# A minibinder and an integrase domain, one swap at a time

Our starting design is a 92-residue minibinder that rests two helices against its target, an integrase catalytic domain-containing protein from Gammaproteobacteria.

Here is the binder: NEELYEKNDKFFATAQDFIKTTDGVKMSKKDEKEKIKLRKQQAALIIEFLEDGLTEKELERIRKKNKSLTARMKKFIKKIKPLREKQEIENN

And here is the target: MPSKPDSQWAGDVTYLKINGQWQYLAVIIDLYSRKVLGWELSDTRTVELTLSALNKAVRRRNIESDLIFHSDRGSEYGAYAYQNRLKELGIEPSMNRPGFMNDNVYVESFFQTLKTESFKGFNFESVEELRANLAWYLDRYYNFKRRHGSLGFKSPDEYERMAA

Predicted structure:
Amino acid sequence: MPSKPDSQWAGDVTYLKINGQWQYLAVIIDLYSRKVLGWELSDTRTVELTLSALNKAVRRRNIESDLIFHSDRGSEYGAYAYQNRLKELGIEPSMNRPGFMNDNVYVESFFQTLKTESFKGFNFESVEELRANLAWYLDRYYNFKRRHGSLGFKSPDEYERMAA
Amino acid sequence: NEELYEKNDKFFATAQDFIKTTDGVKMSKKDEKEKIKLRKQQAALIIEFLEDGLTEKELERIRKKNKSLTARMKKFIKKIKPLREKQEIENN
């Protein structure tokens, strides 16, 4: 397990359905603190989606060295553009076999929490409305307010501040 | 800025309550137009507030807009909530 923030990140993509149309959400989380570092929403599941999430995470963090990025072997993570971006940033990729991403249950548990708390029971009328709700949930509520038993009943941001 | 984010938490909570409270409720055409307007305004303002690189001056300007919009949403929720409860009873 990581002993400090920005030593291991995990990224994954999930889908959300609004008005009969699929939307794809890419998220990057810190495996020490469970903090959401970057995310992006798109109607297409492409490398541009995962690159946008990665670039947002990188802009928000001071990356030293020895950062590992965990993902599945999905085409959006295995694409040359994504792998080249990791190389440019000095980030070491780690890719699980297809269907075995569950060795890191934190990403799977995160998506279930997100859908239960922020998506189920809402009838969003547009992508803009969905994006606004995700932005509030991910960037504000989850990171700064939501208490996690596994973090000693602290928010991800509070947990990171105590590690400093 | 932690303090600025905490002062806007009421806006975010109100916006979520607004969506949940007003969704699926039958109301007048006038009220439907106001609902749609408020939903568009809250979504735009949430995204504007969460942009990276905002100055403290920009954040404060957005906070004032959030306060005004929060008041309008709360007033609309108060208006619609009894109607929603009546319609839920009739559908059960």

The binder's first helix runs along the target's Phe122, Trp136 and Arg140. Its second helix covers target Ala132 and Ala135 and forms salt bridges with Glu125 and Glu129. All the structures and binding outcomes here come from computation, and none has been measured.

Each candidate makes one swap in the reference, our best design so far, and is compared with it.

## p.Ile19Gln

We begin with p.Ile19Gln, and predicted affinity worsens. Binder Ile19, on the first helix, lies against target Phe122 and Glu129. Glutamine brings a polar amide, probably a poorer partner for the aromatic ring, though this candidate has no reliable pose to inspect. We keep isoleucine.

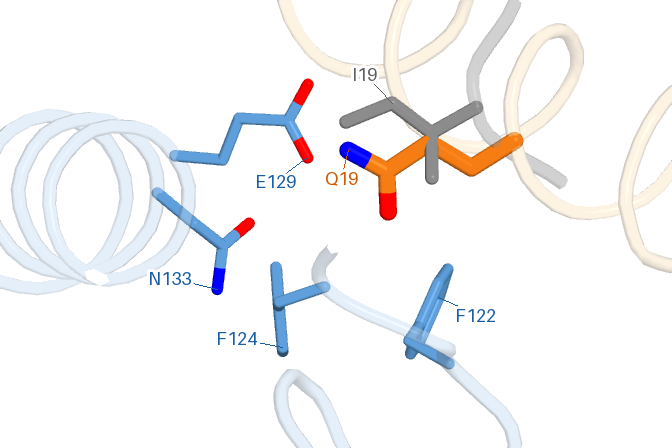
Here is p.Ile19Gln, with the old side chain gray, the new one orange, and target Phe122, Phe124, Glu129 and Asn133 blue. The close-ups each come from a single predicted structure, whose polar contacts are dashed; only those that persist from model to model count as bonds in the text.

## p.Phe12Val

For p.Phe12Val, the affinity prediction points down. Binder Phe12, also on the first helix, touches target Trp136 and Arg140. The candidate's placement is uncertain, but in this reference the smaller valine may give up useful packing. The starting design stays.

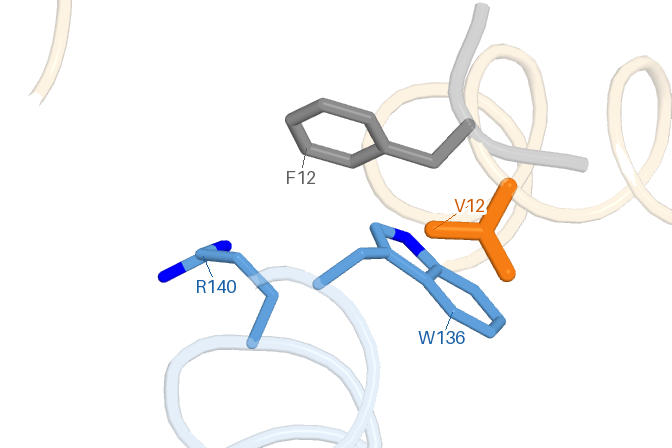
The p.Phe12Val candidate is laid onto the earlier pose, beside target Trp136 and Arg140.

## p.Phe18Val

By the model's reckoning, p.Phe18Val binds far more strongly than the reference. Neither side chain at this first-helix position keeps a steady hold on the target. Elsewhere, binder Asn8 and Asp9 gain contact with target Trp136, and binder Phe12 with target Asn133. Binder Glu6 loses its salt bridge to target Lys145, and binder Gln16 leaves Trp136. Perhaps removing the ring lets the helix settle differently, but direct contacts cannot explain the gain. We carry Val18 forward.

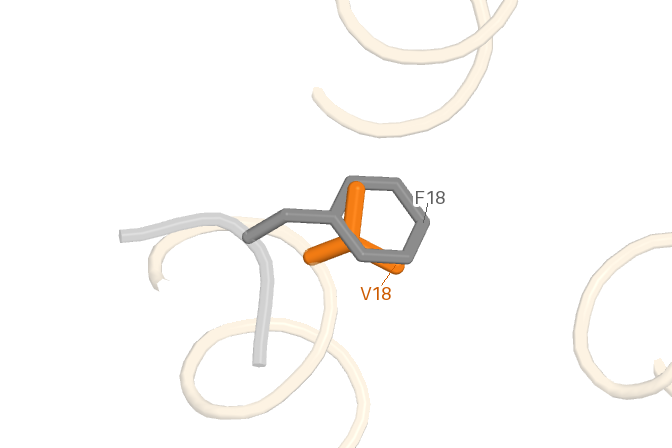
This is p.Phe18Val, with no target residue near enough to draw.

## p.Ala43Glu

Next comes p.Ala43Glu, and computed affinity worsens sharply. Binder Ala43, on the second helix, sits against target Glu129. No dependable pose emerges, but glutamate would plausibly add both crowding and repulsion beside that acidic residue. Alanine stays.

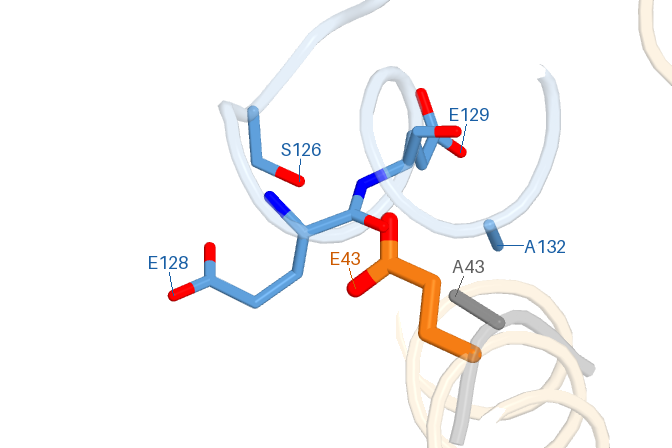
We see p.Ala43Glu on the earlier pose, with target Ser126, Glu128, Glu129 and Ala132.

## p.Arg39Phe

With p.Arg39Phe, predicted affinity is down a long way. From the second helix, binder Arg39 forms salt bridges with target Glu125 and Glu129 and a hydrogen bond to the backbone of target Asn123. Phenylalanine can supply neither kind of interaction, which likely explains the loss, although the candidate cannot be placed with confidence. We keep arginine.

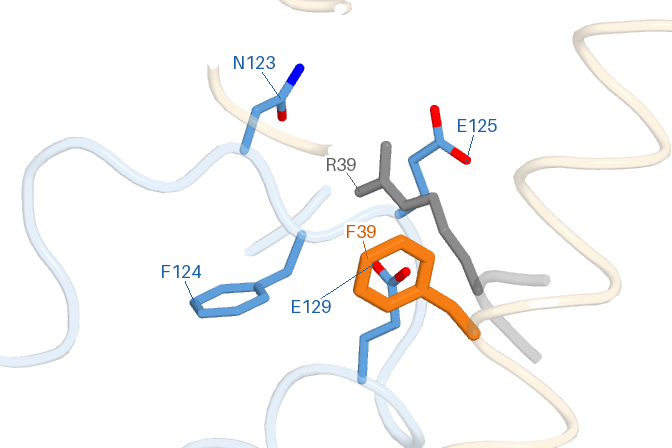
Here p.Arg39Phe is overlaid on the earlier pose, among target Asn123, Phe124, Glu125 and Glu129.

## p.Ile19Ser

The model rates p.Ile19Ser a far weaker binder than the reference. Binder Ile19 now nestles against target Phe122 and Phe124. Serine yields no trustworthy pose, and is presumably too short and polar to cover those rings. The reference stands.

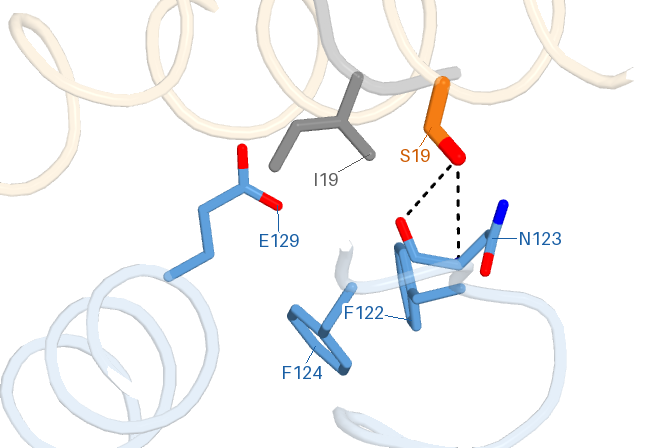
The p.Ile19Ser swap appears with target Phe122, Asn123, Phe124 and Glu129.

## p.Leu50Phe

We turn to p.Leu50Phe, and predicted affinity improves greatly. On the second helix, binder Leu50 touches target Ala135 and Trp136. Phenylalanine keeps both and also reaches target Asp139 and Arg140, suggesting that its broad ring fills this surface better.

Other contacts shift too. Binder Tyr5, Gln16 and Ile47 pick up target Phe144, Trp136 and Glu128, respectively, while the contacts gained with Val18 disappear. Phe50 joins Val18 in the reference.

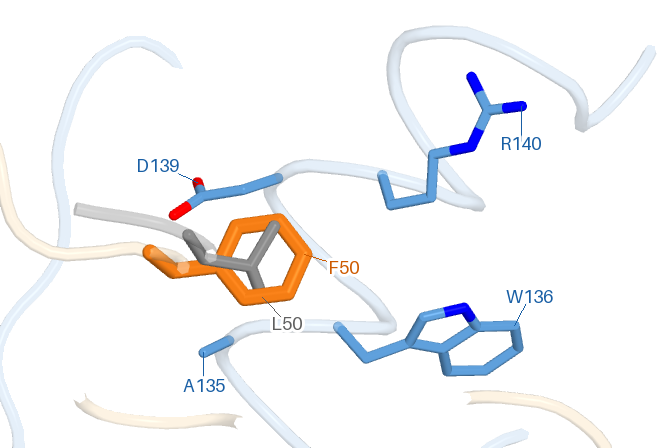
This view shows p.Leu50Phe with target Ala135, Trp136, Asp139 and Arg140.

## p.Asp9Glu

For p.Asp9Glu, the computed affinity goes down. Binder Asp9, on the first helix, has a salt bridge to target Arg140, and glutamate makes the same pairing. The contacts therefore leave the loss unexplained, though a longer, more flexible side chain may cost more to hold still. We retain aspartate.

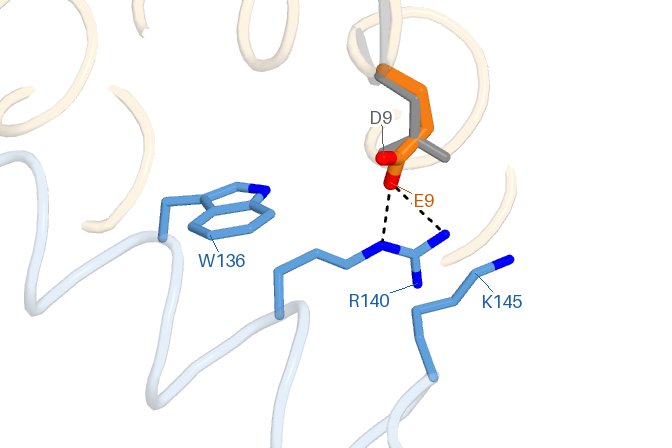
Here is p.Asp9Glu beside target Trp136, Arg140 and Lys145.

## p.Lys20Glu

By the model's estimate, p.Lys20Glu binds far more weakly than the reference. Binder Lys20, on the first helix, leans on target Phe122. Lysine's long hydrocarbon stem and positive tip can both suit an aromatic ring, whereas glutamate is shorter and negative. Without a reliable pose, that explanation remains an inference. Lysine stays.

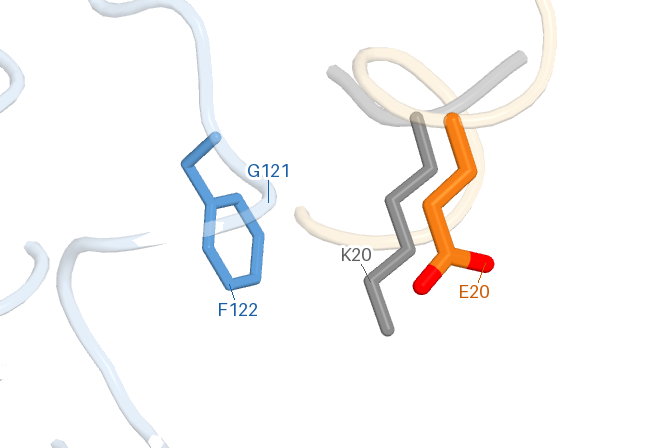
The p.Lys20Glu candidate is superimposed on the earlier pose, near target Gly121 and Phe122.

## p.Asp52Ala

Now we take p.Asp52Ala, and predicted affinity is roughly maintained. Binder Asp52 sits in a loop and forms a salt bridge with target Arg60, while alanine makes no lasting contact. That bridge apparently contributes little, as is common for charges exposed to water. The reference keeps Asp52.

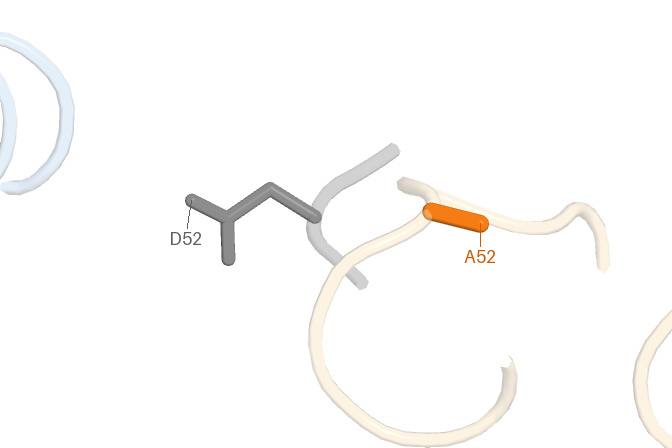
For p.Asp52Ala, the old binder is laid onto the new pose, with no target residue close enough to draw.

## p.Ile46Phe

With p.Ile46Phe, the affinity prediction drops steeply. Binder Ile46, on the second helix, meets target Ala132. The candidate's position is unresolved, but a rigid ring may be too bulky this close to the target helix, even though one fits a turn away at binder position 50. We keep isoleucine.

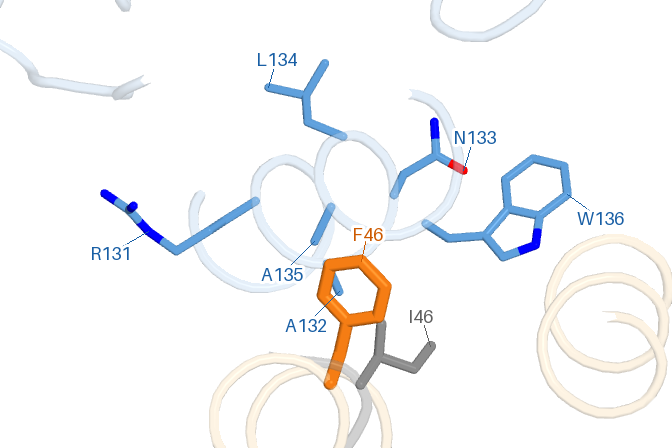
We see p.Ile46Phe on the earlier pose, alongside target residues Arg131 through Trp136.

## p.Ala43Asp

The model judges p.Ala43Asp a much weaker binder than the reference. Binder Ala43 now touches target Glu128 and Glu129. Aspartate keeps both and adds target Ala132, but puts its negative charge close to Glu129. Binder Arg39 also loses its packing against that glutamate, and binder Gln16 leaves target Phe122. Both acidic swaps at this position fare badly, which points to charge repulsion. Alanine remains.

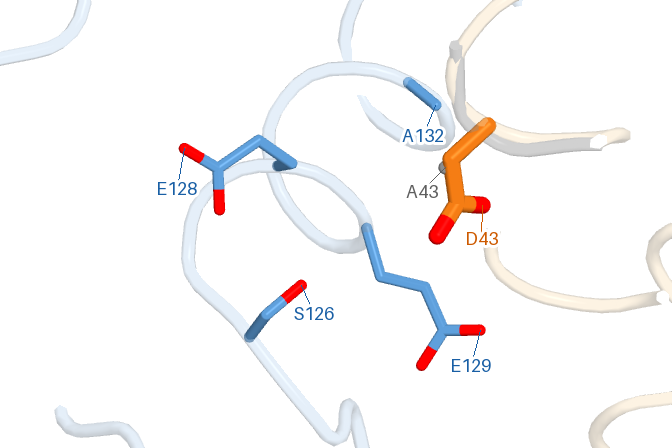
This is p.Ala43Asp with target Ser126, Glu128, Glu129 and Ala132.

## p.Phe12Val, revisited

We return to p.Phe12Val, and this time predicted affinity improves. In the current reference, binder Phe12 touches only target Trp136, and valine preserves that contact. Binder Asp9 gains a hydrogen bond to Trp136 and packing against target Arg140, while binder Tyr5 and Gln16 let go of target Phe144 and Trp136, respectively.

Why the reversal? The binder now carries Val18 and Phe50, and we cannot separate their influence. In this setting the ring may be dispensable, with a smaller side chain letting Asp9 approach more closely. Val12 enters the reference.

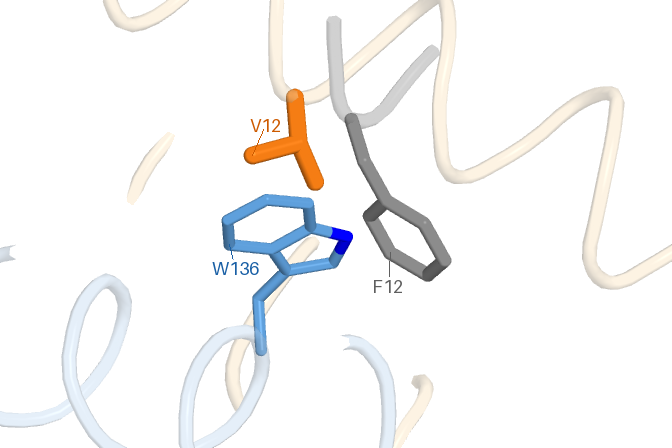
Here p.Phe12Val is shown beside target Trp136.

## p.Asp52Trp

For p.Asp52Trp, computed affinity is about flat. The binder's loop trades its salt bridge with target Arg60 for tryptophan packing against target Arg59 and Arg60. Since alanine also makes little difference, this position seems tolerant. We leave the reference unchanged.

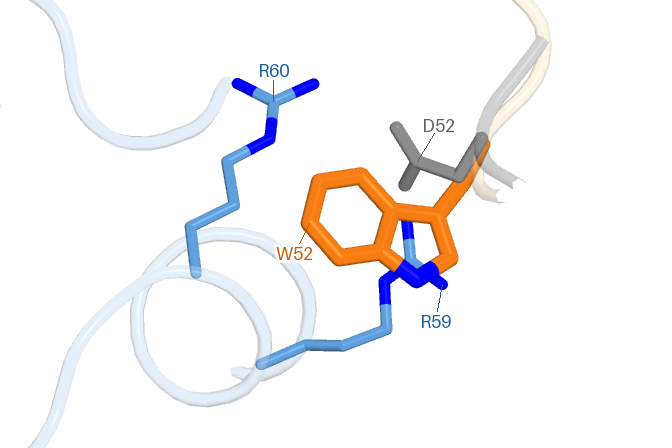
The p.Asp52Trp swap appears with target Arg59 and Arg60.

## p.Ile19Glu

By the model's reckoning, p.Ile19Glu is a far weaker binder than the reference. Binder Ile19 contacts target Phe122, Phe124 and Glu129, and glutamate holds none of them. Binder Gln16 and Lys20 also lose Phe122, and Gln16 loses its hydrogen bond to target Asn133. Together with glutamine and serine, this suggests that the site needs a hydrophobic side chain. Isoleucine stays.

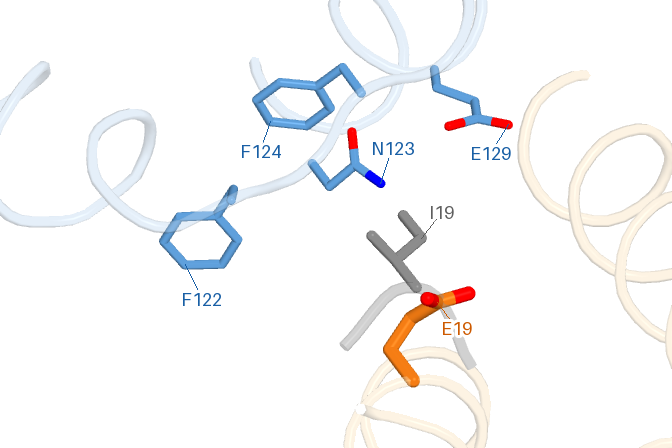
We see p.Ile19Glu with target Phe122, Asn123, Phe124 and Glu129.

## p.Phe12Val, p.Phe18Val and p.Leu50Phe together

The best design of the series carries these three swaps. It is predicted to bind far better than the start, and its interface is modelled with confidence.

Here is its sequence: NEELYEKNDKFVATAQDVIKTTDGVKMSKKDEKEKIKLRKQQAALIIEFFEDGLTEKELERIRKKNKSLTARMKKFIKKIKPLREKQEIENN

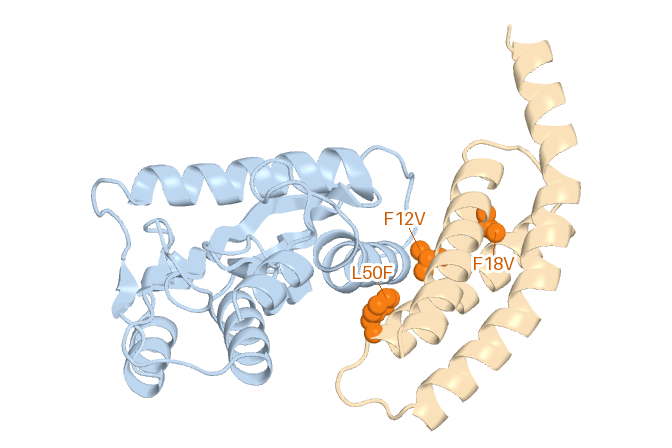
The whole complex shows the target in pale blue, the binder in pale orange, and the side chains changed by p.Phe12Val, p.Phe18Val and p.Leu50Phe as orange spheres.

So what does this target want? On the binder's first helix, the predictions favor hydrophobic Ile19 against target Phe122 and Phe124, with binder Lys20 alongside, and the short acid Asp9 facing target Arg140. They prefer valine to phenylalanine at binder position 18, which has no steady target contact. At position 12, valine comes out ahead only in the design already carrying Val18 and Phe50.

On the second helix, they favor positive Arg39 between target Glu125 and Glu129, a small, neutral alanine at 43, isoleucine at 46 over target Ala132, and an aromatic ring at 50 across target Ala135, Trp136 and Arg140. Binder loop position 52 appears to leave room for choice.

The predictions warn against polar side chains at binder position 19, acids at 20 or 43, a longer acid at 9, and phenylalanine at 39 or 46.